A phenylalanine sits among small alanines on a helical face of an N-acetylmuramoyl-L-alanine amidase family protein from Sporomusa rhizae, forming a hydrophobic patch edged by charged side chains. That face was the target for a 67-residue minibinder. All structures and outcomes here were computed, with binding judged from predicted interfaces and never measured.

Target sequence: MLGIINQGHAPKGNPDPGAINPITGLRESDITYLLGEEMAGFLRAAGHEIIVIQSDSLTEIVAAANDNDADYFISIHCNSAEDPAAEGFEVYTTPGQTAADPLATAIINQTKAAFPETKFREDWGDNDPDKEANYYVLRNTVCPAVLIECGFISNRKEQTNMQDPAWRTKMTAAWARGVTDWQVAL

Starting binder: QIDPALAKDAVDFVMEAIKAGRAKKKGVLELLDLPDFREALEALLEDEEYRERVEELYELADEMPDR

Predicted structure:
Amino acid sequence: MLGIINQGHAPKGNPDPGAINPITGLRESDITYLLGEEMAGFLRAAGHEIIVIQSDSLTEIVAAANDNDADYFISIHCNSAEDPAAEGFEVYTTPGQTAADPLATAIINQTKAAFPETKFREDWGDNDPDKEANYYVLRNTVCPAVLIECGFISNRKEQTNMQDPAWRTKMTAAWARGVTDWQVAL
Amino acid sequence: QIDPALAKDAVDFVMEAIKAGRAKKKGVLELLDLPDFREALEALLEDEEYRERVEELYELADEMPDR
Repeated sequence: MLGIINQGHAPKGNPDPGAINPITGLRESDITYLLGEEMAGFLRAAGHEIIVIQSDSLTEIVAAANDNDADYFISIHCNSAEDPAAEGFEVYTTPGQTAADPLATAIINQTKAAFPETKFREDWGDNDPDKEANYYVLRNTVCPAVLIECGFISNRKEQTNMQDPAWRTKMTAAWARGVTDWQVAL
Repeated sequence: QIDPALAKDAVDFVMEAIKAGRAKKKGVLELLDLPDFREALEALLEDEEYRERVEELYELADEMPDR
């Protein structure tokens, strides 16, 4: 399979660091970079072909998926809120596009298995745990496409986790297990 | 400090992929050199409970066919 892994925002935060923790200065773009590199590492080890892309150009990101006829697309982000207590893991798909729902569910299930103490932010209105939002990179990507919000960079505990290499390894292995489960079920 | 238990499941994922015949040797070797994963493996090697598992991973990777 050929997968696209999009690391949210821009390389080294220039021009777009994404969200920034106001106390530690931790940049979303640095965390998404690290997560995307390791997730790609696990999937390549498992026999996937992976194109990793970090860019502030949404059209370039979509082109990486569509021009290469990718089999799946995964965008990695960190959430942020004014309330520093906001926390949790969530996955988004495009409203009215159901092809990505099994992929999103497989990633959520493996992340739950790996992190049973983590809050999962879900919307069971469609009898699945993913949430729906009209993101450009999801709406315009032809293959099954999901966006991961791995936690809140504004939350002290969760931004500490993001900086921990062992947490990143466990998280990205769980996501790679999810992709593998989805692939096997096809 | 890295908690070795956090990384154990990632090692198991790679070993499962190799044993299932889905893994590619080049990809496994590249993963073993990724900074985050290498740091996790080094921590597991220092832990008496987990060392044997990492040594098994290295043996499996070495035995993979060159493809």

The binder's Ala10, Phe13, Val14, Leu31 and Phe37 surrounded that phenylalanine, the target's Phe42. Each variant was built on and compared with the best design so far, called the reference.

The first variant, with isoleucine in place of Asp36 and asparagine in place of Arg67, brought a predicted loss. Asp36 had formed a salt bridge with the target's Arg168, despite lying near the like-charged Glu38. Isoleucine gave that up and only grazed the target's Pro165. Position 67 made no lasting contact, so the missing bridge was the more visible suspect.

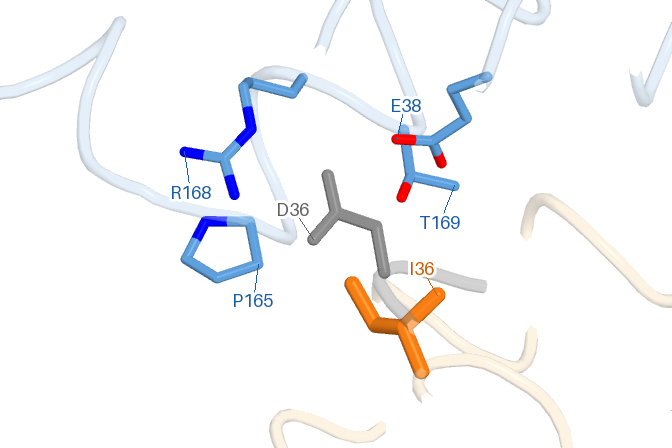
Isoleucine in place of Asp36 near the target's Glu38, Pro165 and Arg168, with the old side chain gray, the new one orange and target residues blue. Only one of the repeated predictions is pictured each time, with dashes for its possible hydrogen bonds; some don't hold up in repeat predictions, and the text doesn't count them.

With isoleucine in place of Lys24 and aspartate in place of Leu34, predicted affinity fell sharply, and no reliable binding pose emerged. Lys24 had rested on the target's Gly47 and made a backbone hydrogen bond to Ala45. Leu34 had lain against the target's Glu38, which might repel an aspartate. Either replacement could have been responsible.

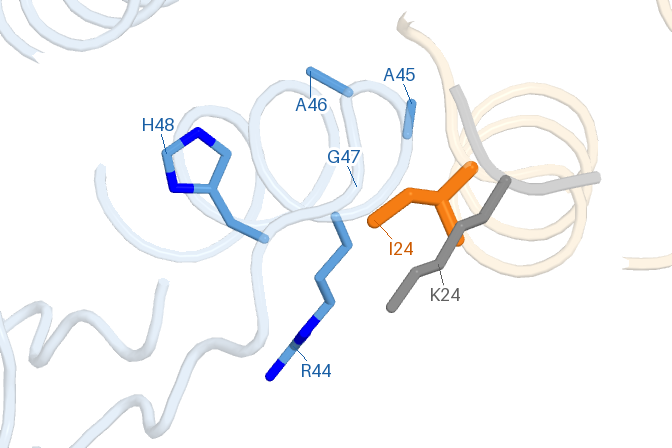
Isoleucine in place of Lys24, overlaid on the earlier pose beside the target's Ala45 and Gly47.

Alanine in place of Val14, together with isoleucine in place of Val28, made the modelled interaction much weaker. Ile28 still met the target's Ala45, but Ala14 no longer reached Phe42. Shortening a side chain at the hydrophobic center probably left a gap, though the bulkier isoleucine may have contributed.

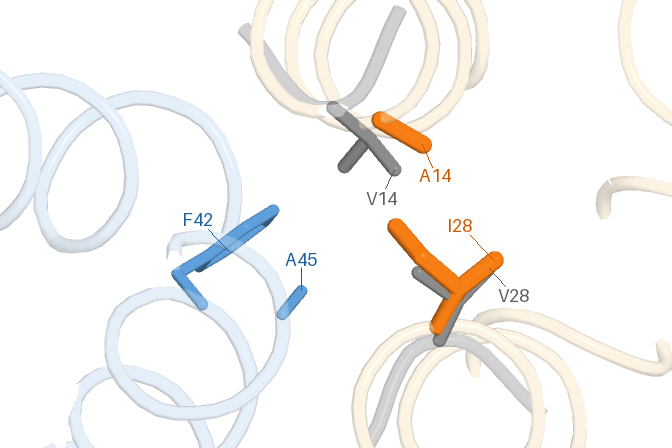
Alanine in place of Val14 and isoleucine in place of Val28, with the target's Phe42 and Ala45.

Threonine in place of Leu6 and glycine in place of Asp9 produced a predicted gain. Thr6 touched the target's Ala166 and Lys170 as leucine had, and Gly9 kept the backbone hydrogen bond to Arg177. With no new contacts to explain the improvement, its cause stayed unclear. This variant became the reference.

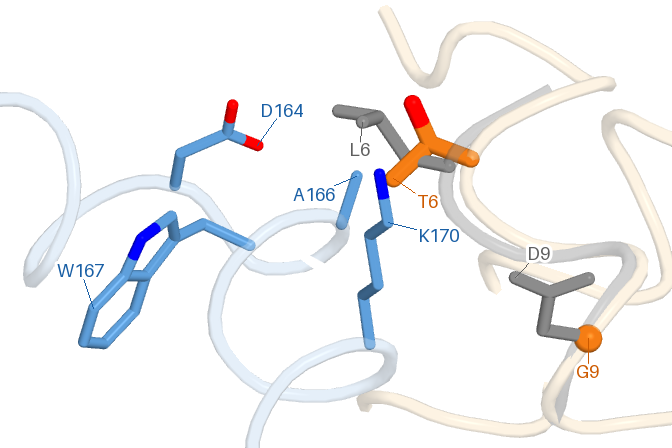
Threonine in place of Leu6 and glycine in place of Asp9, near the target's Ala166 and Lys170.

Next came glutamate in place of Ala17 and arginine in place of Leu34, and the modelled interface deteriorated badly. Glu17 kept contact with the target's Ala46 and reached Thr180, while Arg34 formed a salt bridge with Glu38, which leucine had only brushed. Elsewhere, Gly9 lost its bond to the target's Arg177 and Phe13 left Ala46. An attractive new charge pair was not enough.

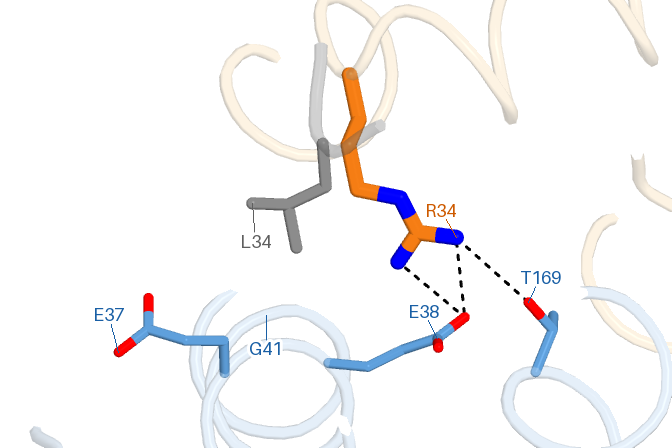
Arginine in place of Leu34, with the target's Glu37, Glu38 and Gly41.

A variant with isoleucine in place of Ala10 and histidine in place of Lys24 underperformed severely in silico, yielding no trustworthy pose. Ala10 had sat directly against the target's Phe42, where a branched side chain might not fit. However, the loop residue beside the target's Ala45 and Gly47 had changed too, so crowding was only one possibility.

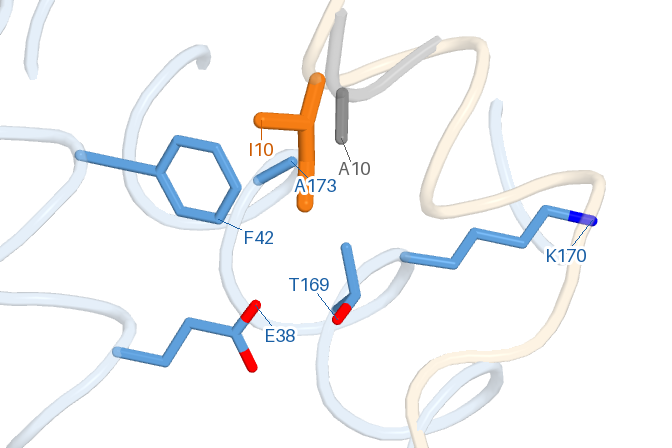
Isoleucine in place of Ala10, overlaid on the earlier pose near the target's Phe42, Thr169 and Ala173.

Predicted affinity rose with proline in place of Gly9 and glutamate in place of Ala17. Pro9 touched the target's Arg177 only lightly in this model, Glu17 lay against Ala46, and the binder's Arg22 gained contact with the target's Val184. Proline may have stiffened the first helix near its start. Both replacements entered the reference, and glutamate's presence here cast suspicion on Arg34 for the earlier loss.

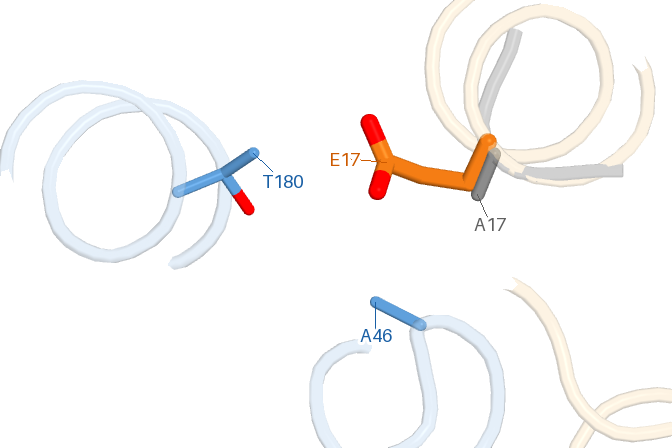
Glutamate in place of Ala17, with the target's Ala46 and Thr180.

Threonine in place of Asp36 and arginine in place of Glu39 left the modelled interaction about the same, and neither was kept. Thr36 nestled against the target's Glu38 and Pro165, while Arg39 scarcely reached Pro165. The bridge to the target's Arg168 was evidently dispensable in this pairing, perhaps because repulsion from Glu38 disappeared with it.

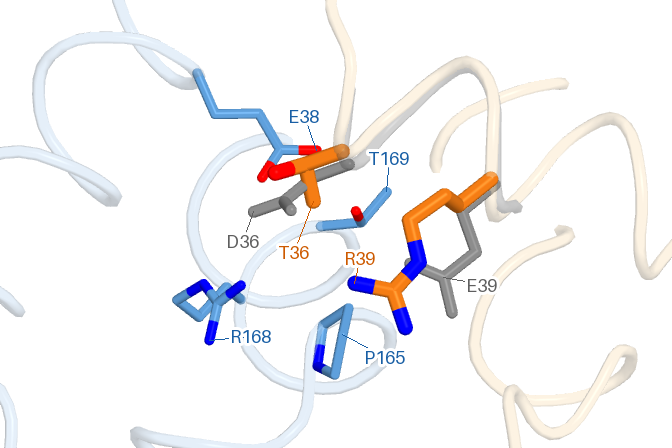
Threonine in place of Asp36 and arginine in place of Glu39, near the target's Glu38, Pro165 and Arg168.

Putting alanine back in place of Glu17, with serine in place of Pro35, led to a predicted loss. Alanine still touched the target's Ala46, but Arg22 slipped off Val184. Glu17 may have helped position that arginine, although removing Pro35, which had no stable target contact, could also have loosened the third helix.

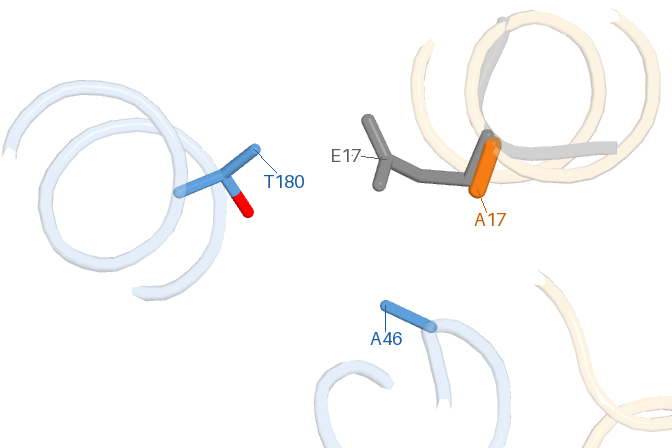
Alanine in place of Glu17, with the target's Ala46 and Thr180.

With leucine in place of Glu39 and aspartate in place of Arg67, the modelled interface improved. Leucine lay against the target's Pro165 as glutamate had, plausibly offering a better match for its nonpolar ring. Position 67 stayed clear of the target, though an indirect charge effect remained possible. Both replacements were carried forward.

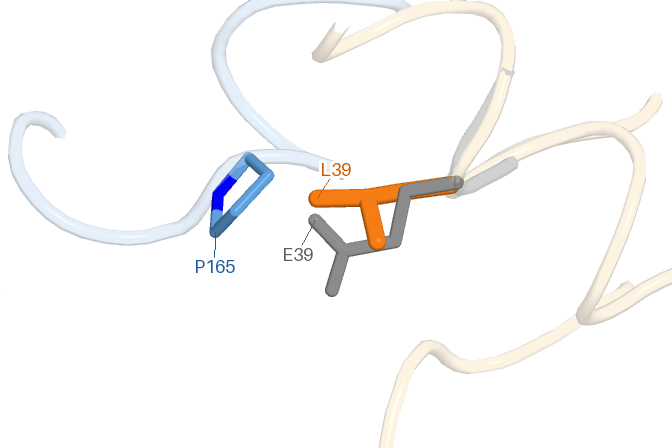
Leucine in place of Glu39, against the target's Pro165.

Glutamine in place of Phe13 and serine in place of Glu30 caused a large predicted loss. Phe13 had spanned the target's Phe42, Ala176 and Arg177. Glutamine hydrogen-bonded to the target's Arg177 and Ala173 backbone but abandoned Phe42 and Ala176. Since Glu30 had merely skimmed the target's Arg44, the likelier cause was trading aromatic packing for polar bonds.

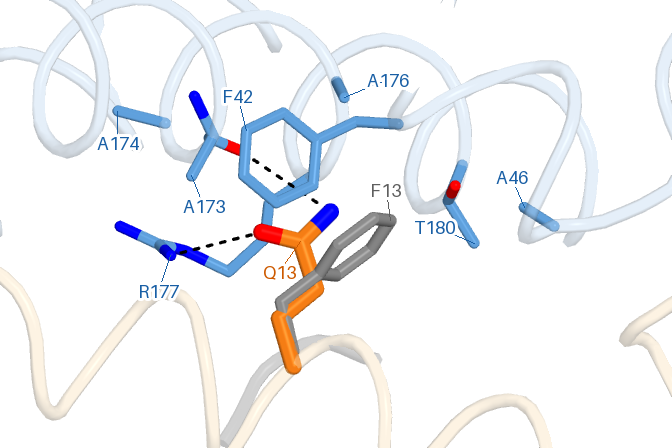
Glutamine in place of Phe13, among the target's Phe42, Ala173, Ala176 and Arg177.

The modelled interaction became far weaker with valine in place of Thr6 and leucine in place of Phe37. Val6 shifted from the target's Lys170 toward Pro165. Leu37 lost the hold that phenylalanine had on the target's Phe42, and the binder's Val14 came away from that ring too, suggesting a disturbed hydrophobic cluster.

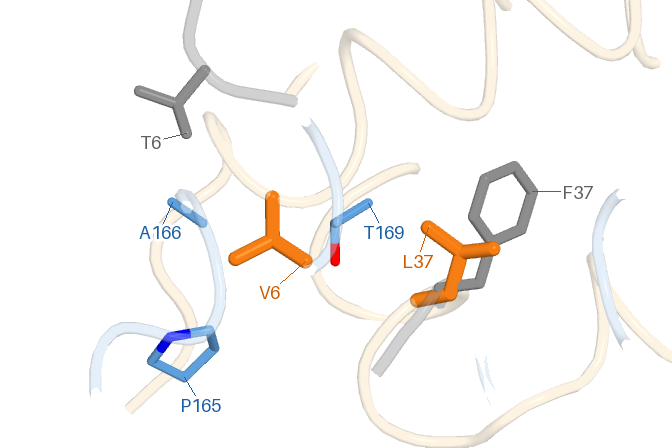
Valine in place of Thr6 and leucine in place of Phe37, with the old binder overlaid on the new pose near the target's Pro165, Ala166 and Thr169.

Isoleucine in place of Phe13, paired with asparagine in place of Leu34, underperformed in silico. Asn34 kept contact with the target's Glu38. Ile13 touched the target's Ala173 and Arg177 but, like glutamine, missed Phe42 and Ala176. Hydrophobicity alone apparently could not supply the ring's reach.

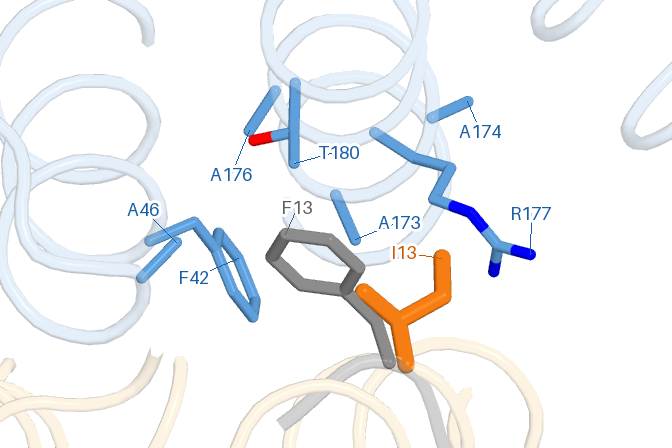
Isoleucine in place of Phe13, among the target's Phe42, Ala173, Ala176 and Arg177.

Predicted affinity fell steeply with alanine in place of Arg22 and leucine in place of Phe37. Ala22 lost the target's Val184 and only grazed Ala46 and Gly47. Leu37 again failed to engage the target's Phe42. Two large losses sharing this leucine pointed toward Phe37, though neither isolated it.

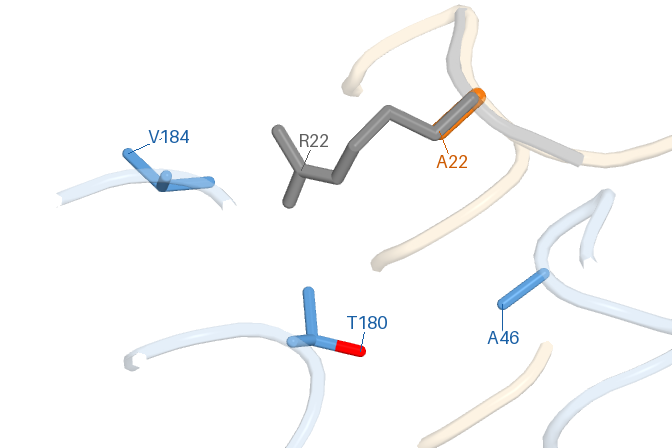
Alanine in place of Arg22, near the target's Ala46, Thr180 and Val184.

Tyrosine in place of Arg22 and glutamate in place of Phe37 gave a large predicted loss and no dependable pose. The arginine that had reached the target's Val184 was gone, and a charge replaced a ring beside Phe42, probably a poor fit for that nonpolar patch.

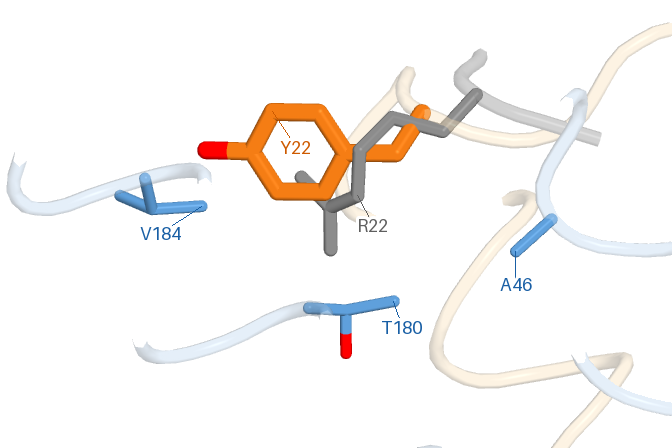
Tyrosine in place of Arg22, overlaid on the earlier pose near the target's Ala46, Thr180 and Val184.

The best design therefore carried Thr6, Pro9, Glu17, Leu39 and Asp67. It far outperformed the start in silico, with a confidently predicted interface that included the backbone hydrogen bond from position 9 to the target's Arg177.

Final binder: QIDPATAKPAVDFVMEEIKAGRAKKKGVLELLDLPDFRLALEALLEDEEYRERVEELYELADEMPDD

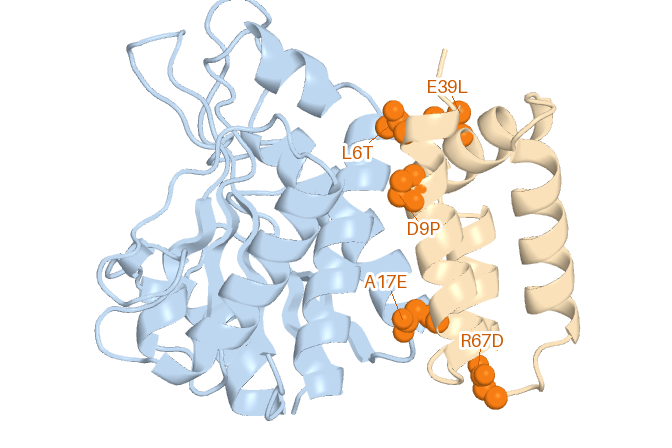
The final complex, with the target pale blue, the binder pale orange and side chains that differ from the start as orange spheres.

For this target, the predictions favored enclosing Phe42 with aromatic rings at binder positions 13 and 37, a small alanine at 10, and aliphatic Val14 and Leu31. Around that center, the best design kept Glu16 paired with the target's Arg177, Lys24 beside Ala45 and Gly47, and Arg22 reaching Val184. The favored edges had threonine at 6, proline at 9, glutamate at 17 and leucine at 39 against the target's Pro165, while position 36 accommodated aspartate or threonine.

Because replacements came in pairs, these preferences remained inferences. The predictions argued against shrinking or adding polarity to the side chains around the target's Phe42, enlarging binder position 10, replacing Lys24 or putting a charge at 34. New hydrogen bonds and salt bridges were no assurance of stronger predicted binding.